Scientist: The target is ATP synthase subunit delta from Eubacteriales, or possibly one domain of it: MDELIGKRYGTALFEVALENNGLNEMEEDIQMVLRLMKENPQLVEVLLLPNVLLTEKKSLLTEAFSGKINQNLMGLLLLTLDKSRQSHLQKILEYALAAISEERGILTAYITSAAELTMEEKAQLKAQLSQQTGKQIELDCKIDRSLIGGMIIRIKDQILDHTIKGELHNIAKELYAVKISD

The starting design is a 72-residue minibinder: SEEEEDEEELEEIYEEMQELIEAAKKNPSKELKSELVMLFKIYKEIIKENGSEGQKKKAISLKKEVEKIVNQ

Predicted starting complex, target first:
């Protein structure tokens, strides 16, 4: 459910930016909102508190961002409060950023592995994924030491065929299997 | 059941947009207009995935109403 909400809201935001020829501005403004949320977790906490009035939450967002970010991004932020979906804001904004990157020919691959990938392994993985997808690849790497073996690779359209899995095995030869995330 | 959830959400969004349109007629603001625009875009996203012909016709009518509000 979280991914569906993130996809729908994030895609809507991307499409508005594309229609208005404002992808660069939207990307910068989304990154600013995400950075502020990360640096100020109390902002996120207040938005989630059930005993803070909706009007007070909207005032907080308006005071923070009105006139400083794209107006449609502001509209989306306010809408998440009305729909009680502000807990999904990070995923919504990340989906929009991924869509903007893909429109520029950049595709983000989310990698979860048991151990940190070396710079050489990252470069080889980028090259393989770029060859398979025809797009410039950026990696977002995460370590999960509870992973028994293999590597989880997640790409926005989430189709990792058998050929990609086989080629990745040569790069990460000490893993048992690549796990495909849905 | 996923089709039923989408249909319920589309009905809810339709009603919410009508409420926002009426509110914007009385007291227009940039925030209300932009919220309405984004709600309509989400409505379209759901319809693209599984929209019926009737829902697509509702979307065309709603688009015209939203444009009137945004441009006033």
């Amino acid at each position: 459910m979280d991914e569906l909400i993130g996809k729908r809201y994030g895609t809507a935001l991307f499409e508005v930016a594309l229609e208005n020829n404002g992808l660069n501005e939207m990307e910068e403004d989304i990154q600013m909102v995400l950075r502020l949320m990360k640096e100020n977790p109390q902002l996120v906490e207040v938005l989630l508190l059930p005993n803070v009035l909706l009007t007070e939450k909207k005032s907080l967002l308006t005071e923070a961002f009105s006139g400083k970010i794209n107006q449609n991004l502001m509209g989306l932020l306010l809408l998440t409060l009305d729909k009680s979906r502000q807990s999904h804001l990070q995923k919504i904004l990340e989906y929009a950023l991924a869509a903007i990157s893909e429109e520029r020919g950049i595709l983000t691959a989310y990698i979860t592995s048991a151990a940190e990938l070396t710079m050489e392994e990252k470069a080889q993985l980028k090259a393989q994924l770029s060859q398979q997808t025809g797009k410039q690849i950026e990696l977002d790497c995460k370590i999960d030491r509870s992973l028994i073996g293999g590597m989880i690779i997640r790409i926005k359209d989430q189709i990792l065929d058998h050929t990609i899995k086989g080629e990745l095995h040569n790069i990460a030869k000490e893993l048992y299997a690549v796990k495909i995330s849905d | 059941s996923e089709e039923e959830e989408d249909e319920e959400e589309l009905e809810e969004i339709y009603e919410e947009m009508q409420e926002l349109i009426e509110a914007a007629k009385k007291n227009p603001s940039k925030e209300l207009k932009s919220e309405l625009v984004m709600l309509f875009k989400i409505y379209k996203e759901i319809i693209k995935e599984n929209g019926s012909e009737g829902q697509k016709k509702k979307a065309i009518s709603l688009k015209k109403e939203v444009e009137k509000i945004v441009n006033q």

Where do they meet?

Colleague: The binder's second helix lies across a helical target surface that includes Y9, A12, L13, V16, G75, L76, L78 and L79. Charged and polar target residues surround that patch, and acidic side chains on the binder's first helix reach the target's R8, K83 and R85. All structures and binding effects here are computed, not measured.

Scientist: Should the binder mutations E to M at position 35 and E to D at position 49 go into affinity maturation?

Colleague: Yes, they are predicted to boost binding. E35 pairs with the target's K58, but it also lies against L78 and L79, near the like charge of D82. Methionine rests on the target's G75, L78 and D82 without that repulsion, which plausibly outweighs the lost salt bridge. In the binder's loop, D49 gives up a salt bridge to the target's R8. Neither mutation can be credited alone, and both enter the parent sequence, the best design so far.

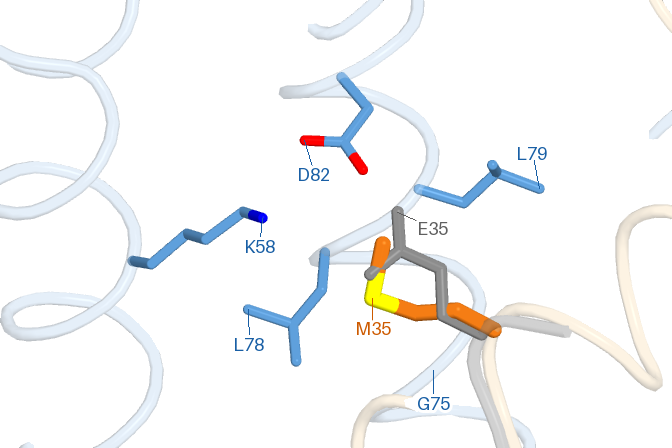
E to M at position 35 near the target's K58, L78, L79 and D82, with the old side chain gray, the new one orange and target residues blue. The close-ups each come from a single predicted structure, whose polar contacts are dashed; the description keeps to bonds found in a majority of the models.

Scientist: How would E to N at position 16, with I to T at position 42, change the interaction?

Colleague: They would weaken it greatly, by prediction, leaving no reliable bound arrangement. In the parent sequence, E16 on the first helix pairs with the target's K83, and I42 on the second rests against its Y9. The variant removes a charge and makes a hydrophobic contact more polar, and either could be responsible.

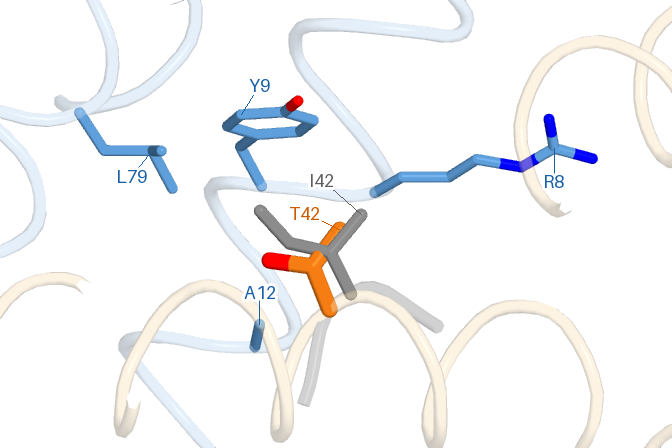
I to T at position 42, beside the target's R8, Y9, A12 and L79.

Scientist: How would I to V at position 42 change the binder's engagement?

Colleague: Predicted engagement stays about the same. Valine is one carbon smaller but still branched and nonpolar, and it keeps the contact with the target's Y9. With no gain, the parent sequence retains isoleucine.

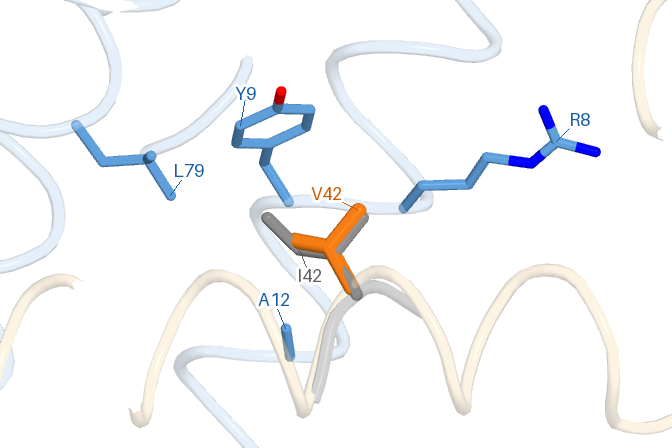
I to V at position 42, with the target's R8, Y9, A12 and L79.

Scientist: I to Q at position 42: good idea or bad idea?

Colleague: Bad idea; modelled binding drops sharply, and the binder finds no dependable placement. Since valine is tolerated, the likely trouble is putting a polar amide where a hydrocarbon lay against the target's Y9.

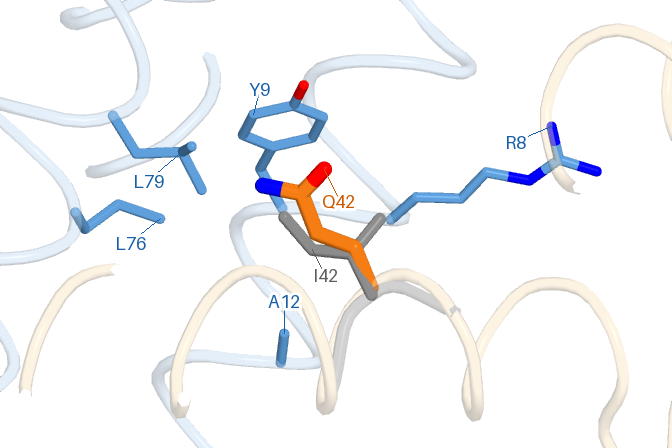
I to Q at position 42, laid onto the earlier design's pose near the target's Y9, A12 and L79.

Scientist: Should we take forward E to I at position 5 and E to Q at position 45?

Colleague: No, they are expected to undermine binding. E5 only grazes the target's M1, and isoleucine finds no lasting partner. Q45 keeps the contact with the target's T11 and turns a repulsion from E15 into a hydrogen bond, which sounds helpful. However, it leaves the target's R8, whose salt bridge also passes from the binder's D6 to E9. That rearrangement may be the cost.

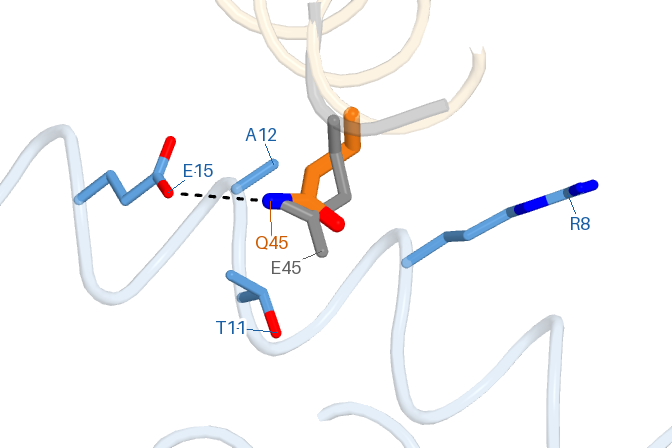
E to Q at position 45, among the target's R8, T11, A12 and E15.

Scientist: What would E to F at position 16, with I to V at position 42, do to the interaction?

Colleague: They likely wouldn't change it, according to the prediction. V42 again touches the target's Y9. F16 loses the salt bridge to the target's K83, but rests on D82, which the glutamate probably repelled. Those effects may cancel, so the charge at position 16 looks dispensable. The parent sequence stays.

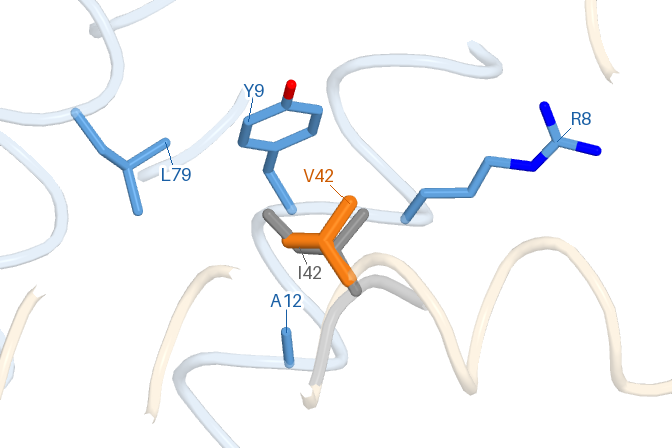
I to V at position 42, near the target's Y9, A12 and L79.

Scientist: How would M to F at position 35 affect engagement?

Colleague: It weakens predicted engagement severely, and no trustworthy complex emerges. Flexible methionine lies over the target's G75, L78 and D82, where a broad, rigid ring may not fit. Being hydrophobic is apparently not enough.

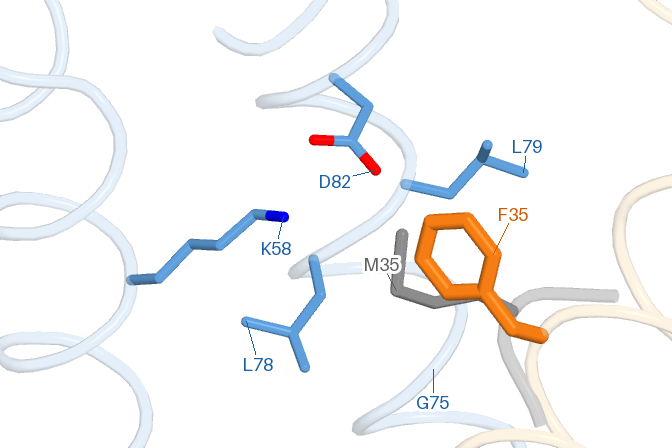
M to F at position 35, beside the target's G75, L78, L79 and D82.

Scientist: Is M to Y at position 38, with L to M at position 39, a good or bad idea?

Colleague: Bad; predicted binding falls steeply, with no well-defined binding mode. M38 sits at the center of the site, among the target's A12, L13, V16, N72 and L76, while L39 covers its L79. Tyrosine could crowd that pocket and bury a hydroxyl, though this variant cannot separate the two mutations.

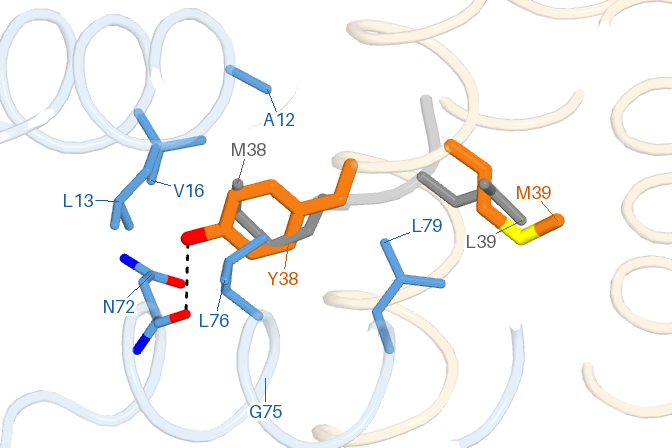
M to Y at position 38 and L to M at position 39, with the target's A12, L13, V16, L76 and L79.

Scientist: Does M to F at position 38 belong in the maturation round?

Colleague: No, it is predicted to undermine binding heavily. The ring touches all of methionine's partners and adds the target's G75. Yet the binder's S34 shifts from the target's Q71 to N72, and its M35 leaves G75. I infer that the extra bulk unseats the helix, which could apply to tyrosine too.

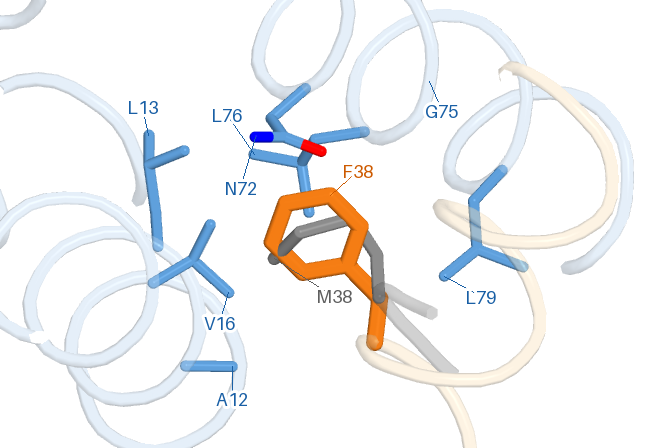
M to F at position 38, among the target's A12, L13, V16, N72, G75 and L76.

Scientist: How would D to H at position 6 change the interaction?

Colleague: It would weaken it, in the model. D6 forms a salt bridge with the target's R8, which the mostly neutral histidine only brushes. The binder's E9 picks up a bridge to R8, but that seems not to compensate.

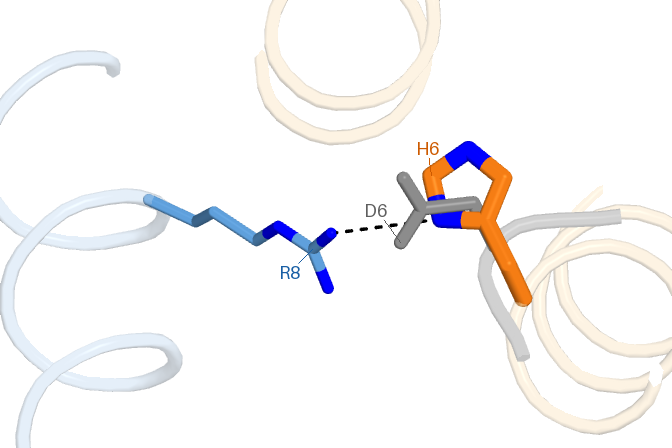
D to H at position 6, next to the target's R8.

Scientist: What happens to engagement with E to L at position 31 and E to N at position 45?

Colleague: It is predicted to weaken greatly. On the second helix, L31 keeps contact with the target's L78 and adds M74. N45 hydrogen-bonds to the backbone of the target's R8 but no longer lies against that residue or T11. The binder's K30 and S34 also lose contacts with the target's Q71. The helix may sit less well, though I can't assign that to either mutation.

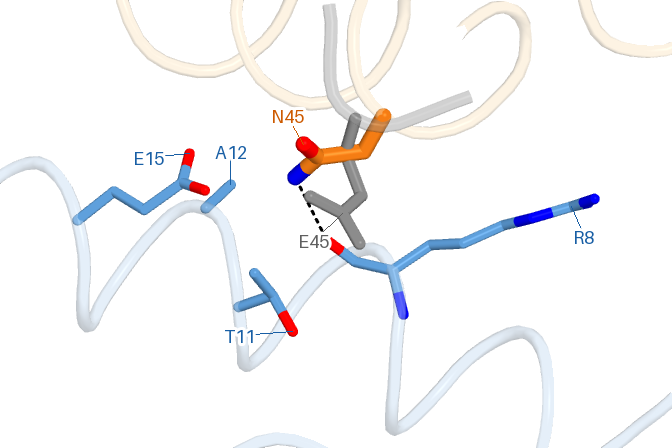
E to N at position 45, with the target's R8, T11, A12 and E15.

Scientist: D to T at position 6, plus I to A at position 46: good idea or bad?

Colleague: Bad idea; computed binding drops. T6 loses the salt bridge to the target's R8. A46 still touches R8 but offers less surface to its long side chain, and the binder's E9 loses its bridge to the target's R85. Any of these could contribute.

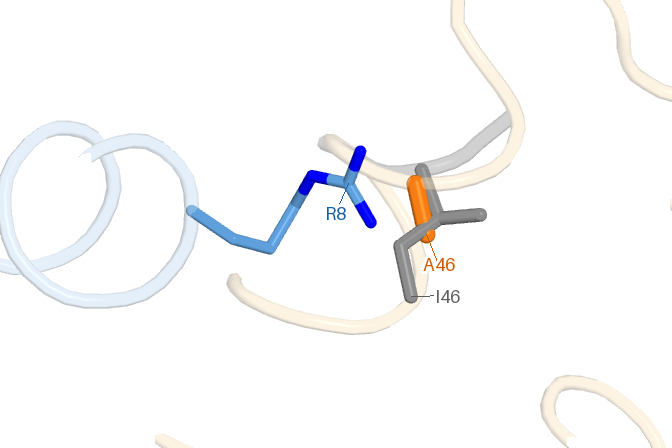
I to A at position 46, beside the target's R8.

Scientist: Should E to N at position 31 go forward?

Colleague: Yes, it is expected to boost binding. Asparagine stays against the target's L78 and adds a hydrogen bond to Q71, while the binder's K48 regains a salt bridge with the target's E15. A short, neutral amide seems to suit this partly polar edge. N31 joins the parent sequence.

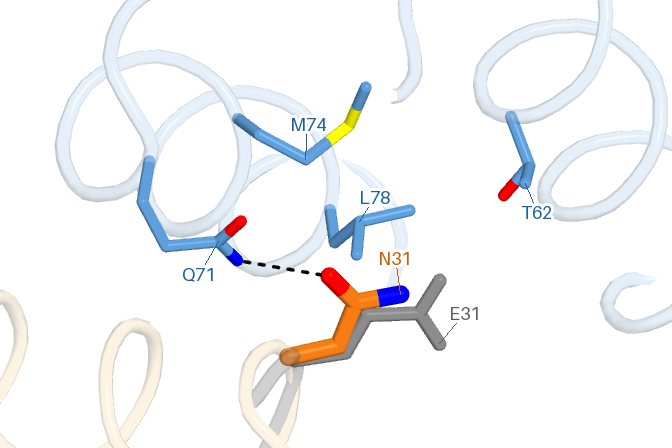
E to N at position 31, near the target's T62, Q71, M74 and L78.

Scientist: How would S to G at position 34, with E to Q at position 65, change the interaction?

Colleague: They would strengthen it, by prediction. S34 hydrogen-bonds to the target's Q71, whereas glycine only skims Q71, N72 and G75. The binder's K30 and N31 lose their hydrogen bonds to Q71 too. On the first helix, E9 gains one to the target's Y9, and E12 replaces E16 as the partner of its K83. Position 65, on the third helix, has no lasting target contact either way. Glycine may let the helix settle differently, but the contacts don't clearly explain the gain. Both mutations enter the parent sequence.

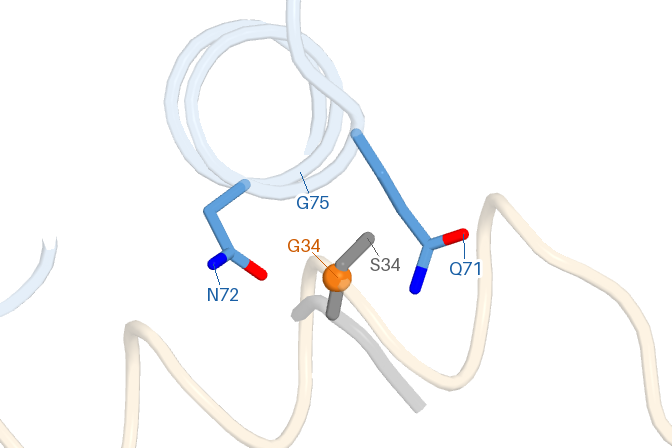
S to G at position 34, facing the target's Q71, N72 and G75.

Scientist: How would I to S at position 46 change engagement?

Colleague: It weakens modelled engagement. Serine still touches the target's R8 and even hydrogen-bonds to it, but the binder's E9 and E12 lose their links to the target's Y9 and K83. Isoleucine's nonpolar bulk seems more useful here, consistent with the alanine variant.

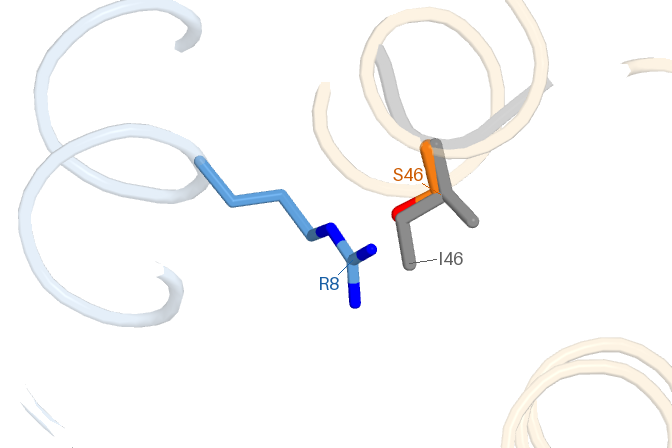
I to S at position 46, against the target's R8.

Scientist: E to K at position 45: good or bad for binding?

Colleague: Bad; predicted affinity falls. Lysine forms a salt bridge with the target's E15 and touches T11 and A12. But it leaves the target's R8, and the binder's I42 loses a contact it now makes with the target's L79. Every replacement at position 45 stops resting against R8, so that contact may matter more than the repulsion from E15.

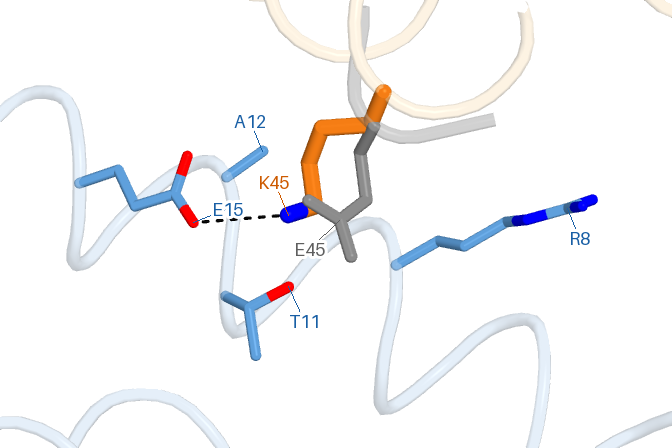
E to K at position 45, among the target's R8, T11, A12 and E15.

Scientist: Should L to N at position 39 and I to V at position 42 go into maturation?

Colleague: No, they are predicted to undermine binding. N39 still touches the target's L79, but with a polar group. V42 keeps the target's Y9 and loses L79, as does the binder's M35 with L79. Poorer coverage of that leucine is a plausible cause. Valine was harmless in an earlier parent sequence, which casts suspicion on asparagine without proving it responsible.

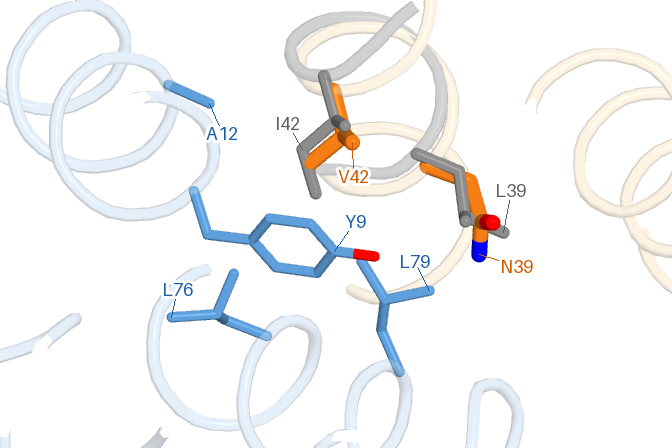
L to N at position 39 and I to V at position 42, with the target's Y9, A12, L76 and L79.

Scientist: Which design is best overall?

Colleague: The one carrying N31, G34, M35, D49 and Q65. It is predicted to bind far better than the start, with a confidently modelled interface: SEEEEDEEELEEIYEEMQELIEAAKKNPSKNLKGMLVMLFKIYKEIIKDNGSEGQKKKAISLKKQVEKIVNQ

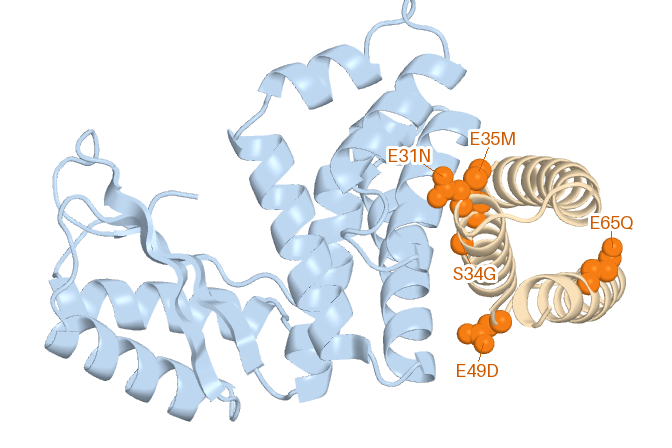
The final complex, with the target pale blue, the binder pale orange and side chains that differ from the start shown as orange spheres.

Scientist: So what does this target want from a binder?

Colleague: The predictions favor a helix with nonpolar, nonaromatic side chains at the center. Methionine suits position 38, in the target's pocket around A12, L13, V16 and L76, and position 35, over its G75, L78 and L79. Leucine at 39 and isoleucine at 42 cover the target's L79 and Y9, with valine tolerated at 42 in an earlier parent sequence.

Around the target's R8, they favor the binder's D6, E45 and I46. Near its Q71, they favor asparagine at 31 and glycine at 34, though glycine appears only together with Q65. Avoid aromatic rings at 35 and 38, polar side chains at 42, 46 and probably 39, and trading a well-seated contact for an extra hydrogen bond or salt bridge.